The starting design was a 63-residue helical minibinder set against a nucleotidyltransferase domain-containing protein from the TACK group of archaea.

Target sequence: MRGERYRYYELSGEEREALIEAVRRVLGRDDRILLAVVFGSFVELESFRDIDIAVYAVDMELGEIFELSARLEEEIKVPVDMLPLQELPPSFRHYILVNGLVVLERVAGLYEALISQALDELMVMELAA

Starting binder sequence: MAKIFKLWEEVKASGEAADITYEEFREKFREFAKGASEKEVEFAERFLKDFFEEAIEEYRAEQ

This is the structural model for those sequences.
Amino acid sequence: MRGERYRYYELSGEEREALIEAVRRVLGRDDRILLAVVFGSFVELESFRDIDIAVYAVDMELGEIFELSARLEEEIKVPVDMLPLQELPPSFRHYILVNGLVVLERVAGLYEALISQALDELMVMELAA
Amino acid sequence: MAKIFKLWEEVKASGEAADITYEEFREKFREFAKGASEKEVEFAERFLKDFFEEAIEEYRAEQ
Repeated sequence: MRGERYRYYELSGEEREALIEAVRRVLGRDDRILLAVVFGSFVELESFRDIDIAVYAVDMELGEIFELSARLEEEIKVPVDMLPLQELPPSFRHYILVNGLVVLERVAGLYEALISQALDELMVMELAA
Repeated sequence: MAKIFKLWEEVKASGEAADITYEEFREKFREFAKGASEKEVEFAERFLKDFFEEAIEEYRAEQ
């Protein structure tokens, strides 16, 4: 049994929904976050070690994203790995946008625009290959 | 996971990005993800090669 740094969570659908609601609530307090997407093992697998969140934010430095991650982790009592959506390679960004769970979107059409942007970038990279 | 991105940032910061092969990156990822379940590692590895190829192409274009 691991109980320390490598704790695994196997939560019911209801418990997962409660976590998502808490994530939405905490992230919703910061107007700089325009889109947030939960992805990775939390969404795709029966068990997870942490919650992966990609954020599209304005005027946030990487250090501020890490501080927000730590604050969210403190509130929900589950480890959180938060990363800046804009800094990801396009195939990874596209995967997250298409397969992840959008928990916050402040600007109508932003989600679709970011998907289109990732696809355009992938097309450019494929031509250069 | 987010850990692939974090590992790549570490590789760039250490100066290894110029010479690292995919196999070396994959080995580093397995070490970095130590403690994760086999299913979590297998899931992440589905994206590892594409991530690496795109990240290394971008890195080399900037050199």

All structures and changes in binding were predicted computationally, and none was confirmed by measurement.

The binder met the target mainly through its first and third helices. On helix 1, Ala2 and Phe5 lay against the target strand carrying Leu83, while Lys3 and Lys6 formed salt bridges with target Asp81. The loop before helix 3 made backbone hydrogen bonds to target Tyr8. Along helix 3, Glu40 hydrogen-bonded to target Ser41, Phe43 and Phe47 leaned on target Tyr95, Phe51 covered target Pro89 and Phe92, and Glu54 hydrogen-bonded to target Ser91.

## F43L in helix 3

Computed against the starting design, F43L was positive for binding. The phenylalanine had rested on target Glu44 and Tyr95. Leucine kept Glu44, gave up Tyr95 and reached target Gly40 and Leu45, which suggested that a smaller, branched side chain fitted this surface better than a flat ring. Nearby, binder Glu40 lost its hydrogen bond to target Ser41 and came against target Arg49. The variant became the parent sequence, the design on which further mutations were made.

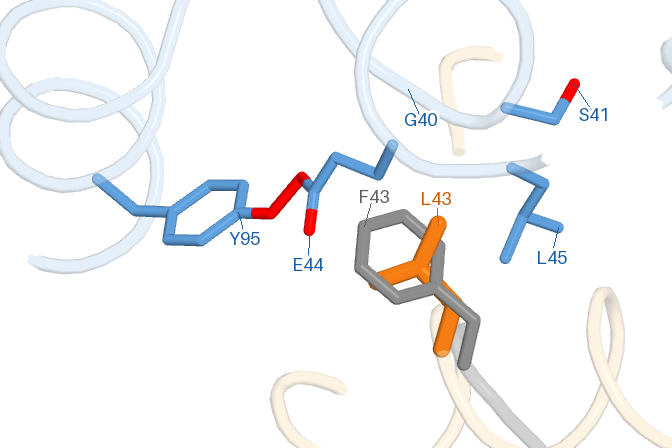
F43L beside target Gly40, Glu44, Leu45 and Tyr95, with the old side chain in gray, the new one in orange and target residues in blue. Each close-up shows one of several predicted models, with close polar atoms joined by dashes; the description keeps to bonds found in a majority of the models.

## D50P in helix 3

The model suggested that D50P left affinity for the target where it was. Binder Asp50 had only grazed target Ser91, and proline did the same, while binder Leu43 lost touch with target Leu45. Proline often disturbs a helix because it lacks a backbone amide hydrogen, but no net penalty appeared here. The parent sequence was kept.

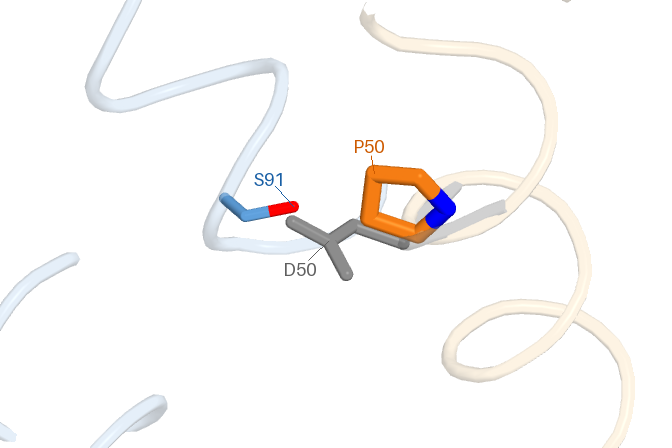
The binder mutation D50P next to target Ser91.

## E9Q in helix 1

E9Q was predicted to have no appreciable effect on binding. Binder Glu9 had lain against target Leu62, close to the like charge of target Glu87. Glutamine removed that charge but made only glancing contact with Leu62, and binder Leu43 again parted from target Leu45. Relief of repulsion may have been offset by poorer packing, or both may have mattered little. The mutation was not retained.

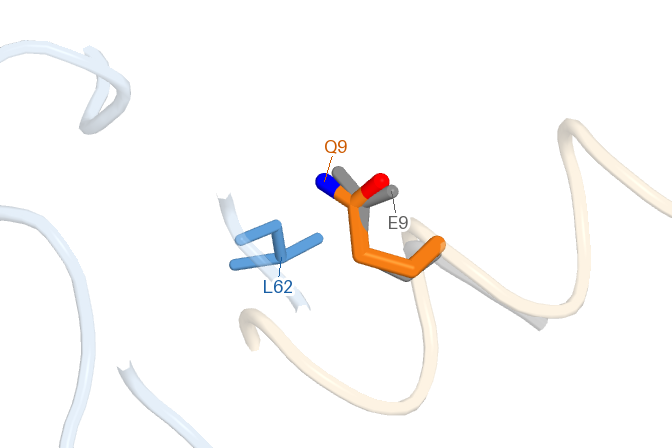
E9Q shown with target Leu62.

## M1F with F51Y

Relative to the parent sequence, the computed effect of M1F with F51Y was strongly negative for binding. Binder Met1 had nestled among target Phe39, Gly40, Phe92 and Tyr95, and binder Phe51 had covered target Pro89 and Phe92. The variant could not be placed reliably on the target, so its contacts were unknown. Both mutations added bulk at largely nonpolar sites, and tyrosine also brought a hydroxyl, but this variant alone could not apportion the loss. Both were discarded.

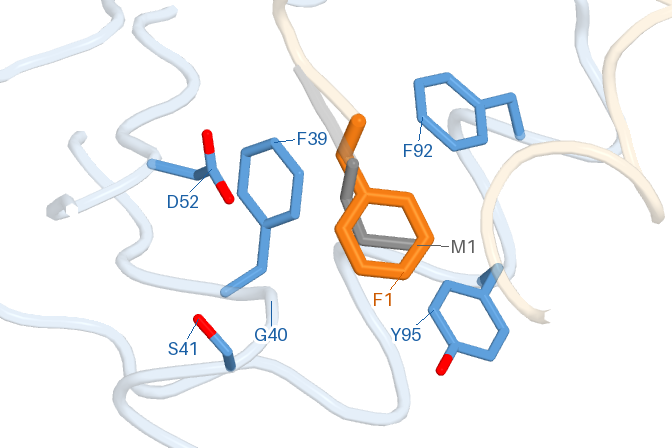
M1F among target Phe39, Gly40, Asp52, Phe92 and Tyr95.

## F47Q in helix 3

According to the model, F47Q left affinity much higher than before. Binder Phe47 had lain on target Tyr95, whereas glutamine lay against both Tyr95 and Phe92. Binder Glu40 also recovered its packing and hydrogen bond with target Ser41. An aromatic patch need not be matched by an aromatic partner, and the slimmer, more flexible glutamine may have fitted against the target's rings while letting the helix settle. F47Q joined F43L in the parent sequence.

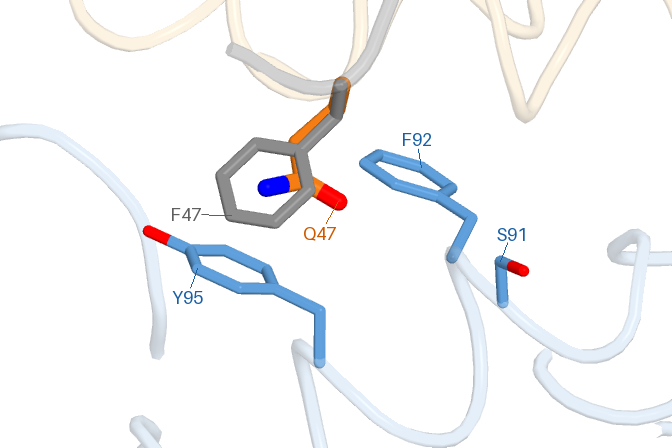
F47Q beside target Ser91, Phe92 and Tyr95.

## S37I with E40I

S37I and E40I together were predicted to weaken binding severely. Binder Ser37 had rested on target Tyr8 and made a backbone hydrogen bond to it, while binder Glu40 had hydrogen-bonded to target Ser41 and the backbone of target Arg49. No dependable bound arrangement emerged for the variant. Isoleucine cannot reproduce a glutamate's side-chain hydrogen bonds, and its branching may have strained the loop at position 37, so either mutation could have been responsible. Neither was kept.

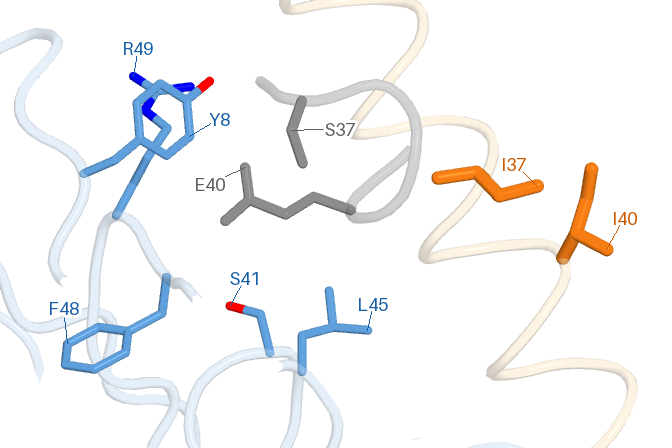
S37I and E40I, laid onto the earlier design's pose, near target Tyr8, Ser41, Leu45 and Arg49.

## A36Y with K39A

Computed against the parent sequence, A36Y with K39A was flat for binding. In the binder loop, Ala36 had only brushed target Tyr8 and Arg49. Tyrosine lay against target Arg49 and Asp50 and hydrogen-bonded to the latter. Shortening binder Lys39, however, gave up most of its contact with target Leu45. Binder Lys3 also lost its salt bridge to target Asp50, and binder Glu40 its packing against target Arg49. Gains and losses may have cancelled, and the parent sequence stood.

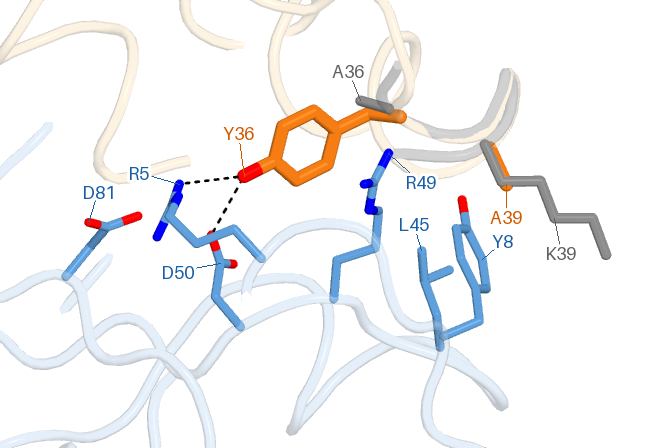
A36Y and K39A with target Tyr8, Leu45, Arg49 and Asp50.

## L43G in helix 3

The model suggested that L43G left affinity far lower than before. Binder Leu43 had covered target Gly40, Glu44 and Leu45, and with glycine there the binder's position on the target became uncertain. Glycine offers no side chain for packing and tends to destabilize helices, either of which could explain the loss. Together with F43L, this pointed to a site suited to a nonpolar side chain of moderate size. Leucine stayed.

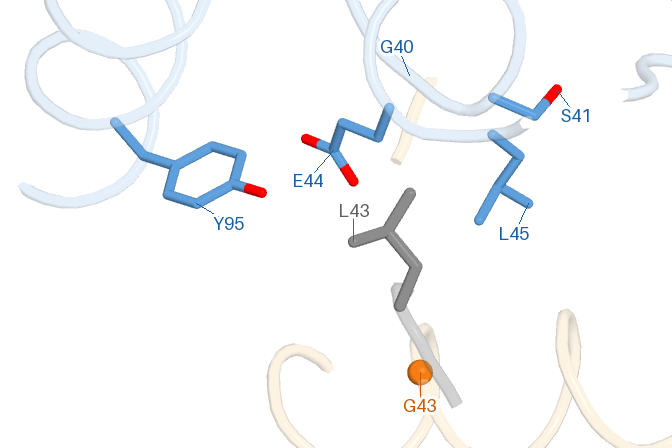
L43G facing target Gly40, Ser41, Glu44, Leu45 and Tyr95.

## E9L with E57M

E9L combined with E57M was predicted to improve binding. Binder Leu9 kept the contact with target Leu62, added target Phe66 and removed the negative charge near target Glu87. On helix 3, Met57 settled against target Met125, which the glutamate had scarcely reached. Elsewhere, binder Glu40 gained a hydrogen bond to target Tyr8 and a salt bridge to target Arg49, while binder Phe5 drew away from target Leu62.

Both mutations put a hydrophobic side chain in place of an acid facing hydrophobic target residues, a plausible source of the gain, although their shares were not separated. The earlier E9Q result suggested that removing the charge at position 9 was not enough by itself. Both mutations entered the parent sequence.

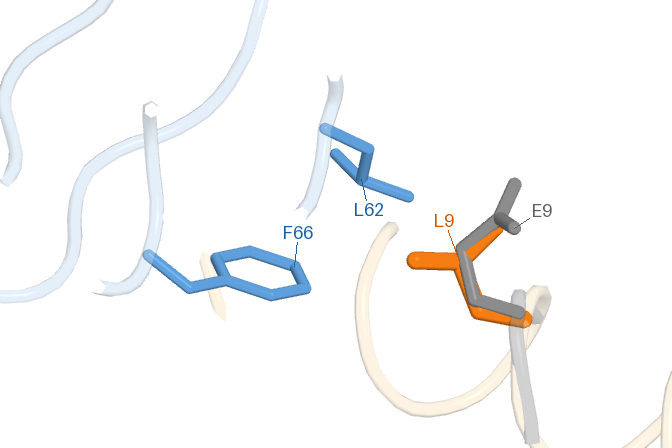
E9L beside target Leu62 and Phe66.

## K49E in helix 3

In the computed comparison with the parent sequence, K49E was strongly negative for binding. Binder Lys49 had made no consistent contact with the target, yet the variant had no trustworthy bound position. The contacts did not explain this result. Reversing the charge may have disturbed the binder's own fold or its longer-range electrostatics. Lysine was retained.

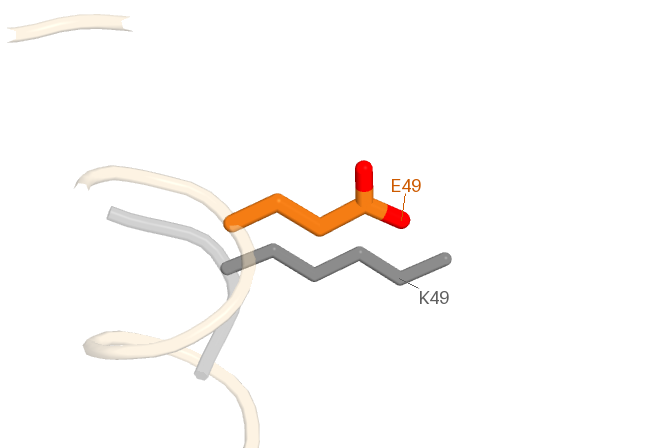
K49E on the binder, with no target residue near enough to be drawn.

## Q47Y in helix 3

The model indicated that Q47Y left affinity lower than before. Tyrosine touched target Phe92 and Tyr95, just as glutamine had. Binder Leu43 lost contact with target Leu45, but that had also happened in neutral variants, so the contacts offered little explanation. Since both phenylalanine and tyrosine fared worse than glutamine here, a rigid ring was probably an awkward fit. The parent sequence kept Gln47.

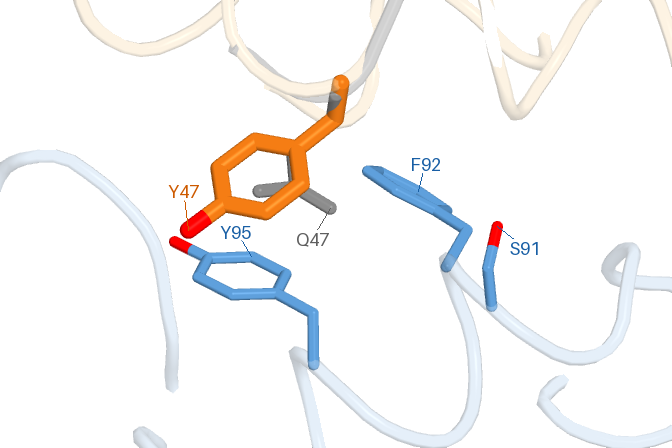
Q47Y with target Ser91, Phe92 and Tyr95.

## G35D in the loop

G35D had essentially no effect on predicted binding. The backbone of binder Gly35 had hydrogen-bonded to target Tyr8, and with aspartate the backbone bonded to target Arg49 instead. The loop appeared to have exchanged one partner for another of similar value. The mutation was not carried forward.

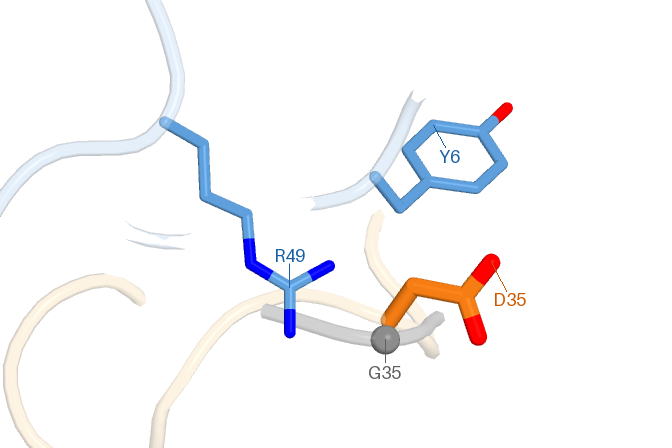
G35D near target Tyr6 and Arg49.

## M1V at the amino terminus

Computed against the parent sequence, M1V was neutral for binding. Like methionine, valine touched target Phe39, Gly40 and Phe92 and made a backbone hydrogen bond to target Asp52, but it fell short of Tyr95. Binder Ala2 gained contact with target Phe39 and binder Lys6 with target Leu83, while binder Leu9 lost target Leu62. These adjustments may have compensated for the shorter side chain. Methionine remained.

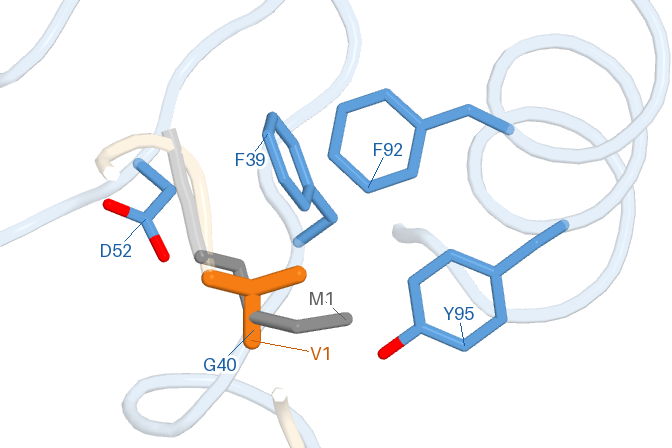
M1V among target Phe39, Gly40, Asp52, Phe92 and Tyr95.

## D50Q in helix 3

The model suggested that D50Q left affinity about where it was. Glutamine made fuller contact with target Ser91 than binder Asp50 had. Binder Lys6 reached target Leu83, and binder Glu40 lost its hydrogen bond to target Tyr8. With aspartate, proline and glutamine faring alike, position 50 seemed to contribute little to recognition. The parent sequence was unchanged.

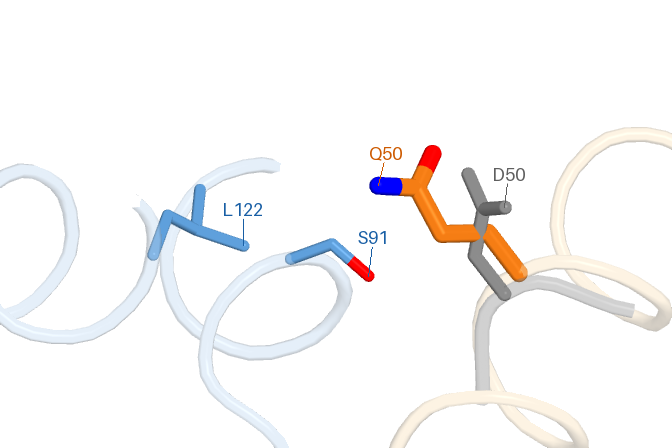
The binder mutation D50Q beside target Ser91 and Leu122.

## G35D with E54Q

G35D together with E54Q was predicted to weaken binding. Binder Asp35 again moved the backbone hydrogen bond from target Tyr8 to Arg49, and this time also touched target Tyr6. Binder Gln54 preserved the glutamate's contacts with target Pro89, Pro90, Ser91 and Met125, including the hydrogen bonds to the serine's side chain and backbone.

Because G35D alone had been neutral on the same parent sequence, E54Q was the likelier cause, although the mutations may have interacted. A carboxylate generally accepts stronger hydrogen bonds than a neutral amide, which could matter at target Ser91, near the start of a helix. Neither mutation was kept.

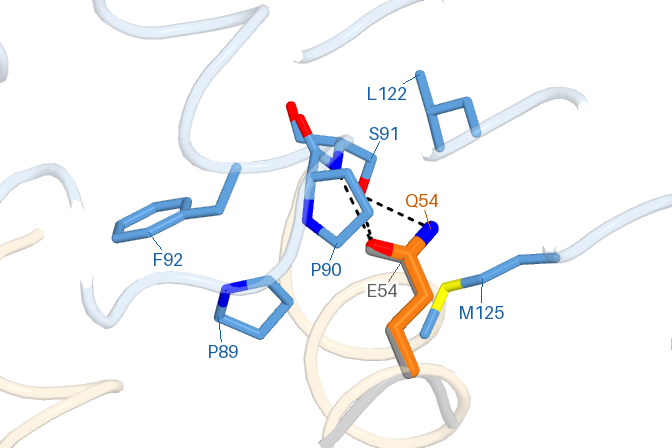
E54Q with target Pro89, Pro90, Ser91 and Met125.

## A33V with A36Y

Compared with the parent sequence, A33V with A36Y was computed to be positive for binding. Position 33, in binder helix 2, made no lasting target contact as either alanine or valine. Binder Tyr36 replaced the alanine's faint contacts by lying against target Arg49 and Asp50 and hydrogen-bonding to that aspartate. Binder Lys6 gained contact with target Leu83, while the salt bridges from binder Lys3 to target Asp50 and from binder Glu40 to target Arg49 were lost.

The tyrosine supplied the visible new packing, but it had been neutral alongside K39A in an earlier parent sequence, and valine might have acted within the binder. Neither mutation could be credited alone, and both were carried forward.

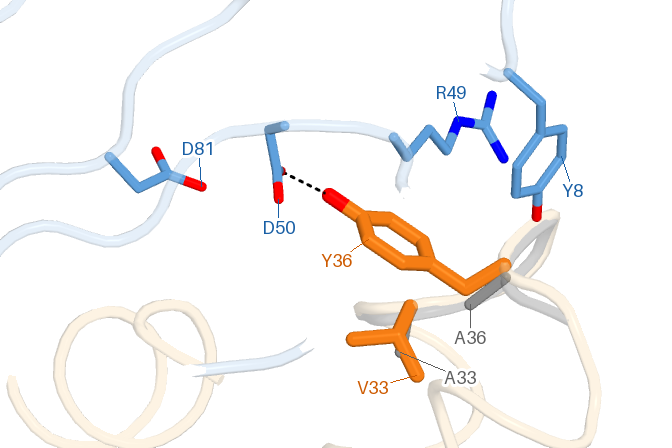
A33V and A36Y with target Tyr8, Arg49, Asp50 and Asp81.

## M1F at the amino terminus

The model suggested that M1F left affinity far lower than before. Phenylalanine kept the methionine's contacts with target Phe39, Gly40, Phe92 and Tyr95 and its backbone hydrogen bond to target Asp52. However, binder Lys6 lost contact with target Leu83, and binder Leu43 with target Gly40. These changes hardly accounted for so large a loss, but as valine had been tolerated, the ring may have crowded the site. M1F could therefore have been enough to explain the earlier result with F51Y, whose own effect remained unknown. Methionine was kept.

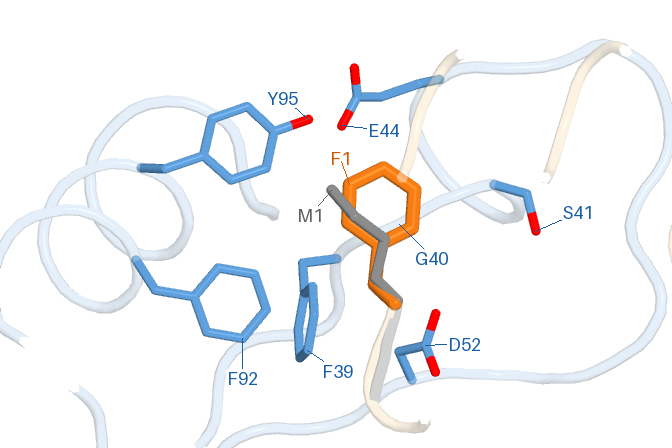
M1F surrounded by target Phe39, Gly40, Glu44, Asp52, Phe92 and Tyr95.

## The resulting design and the target's preferences

The best design carried E9L, A33V, A36Y, F43L, F47Q and E57M. It was predicted to bind far better than the starting design, and its interface was modelled with confidence.

Final binder sequence: MAKIFKLWLEVKASGEAADITYEEFREKFREFVKGYSEKEVELAERQLKDFFEEAIMEYRAEQ

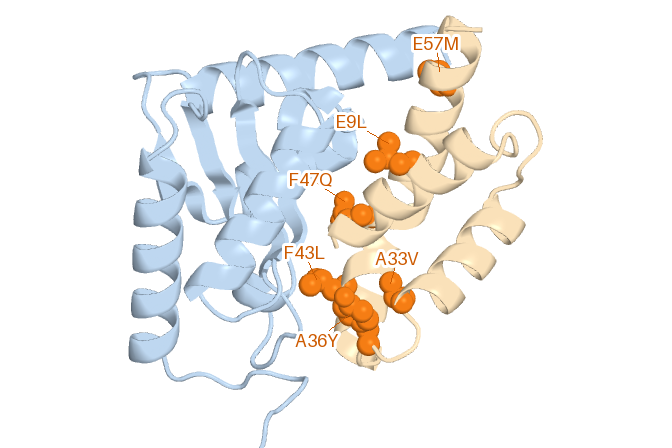
The whole final complex, with the target in pale blue, the binder in pale orange and the side chains that differ from the start as orange spheres.

At the center of the interface, the predictions favored nonaromatic side chains of moderate size: methionine or valine at binder position 1 against target Phe39 and Phe92, leucine at 43 over target Gly40, Glu44 and Leu45, and glutamine at 47 against target Phe92 and Tyr95. Farther out, they favored the hydrophobic pair of Leu9, facing target Leu62 and Phe66, and Met57, facing target Met125. Tyr36, against target Arg49 and Asp50, was favored in company with Val33.

The preferred designs also kept their polar anchors, with binder Ser37 at target Tyr8, binder Glu40 at target Ser41 and binder Glu54 at target Ser91. Binder Ala2 and Phe5 on target Leu83, and binder Lys3 and Lys6 at target Asp81, remained in the interface but were never varied. Binder positions 35 and 50 tolerated the substitutions tried singly.

The predictions argued against aromatic rings at binder positions 1 and 47, phenylalanine or glycine at 43, paired isoleucines at 37 and 40, charge reversal at 49 and, probably, loss of the carboxylate at 54.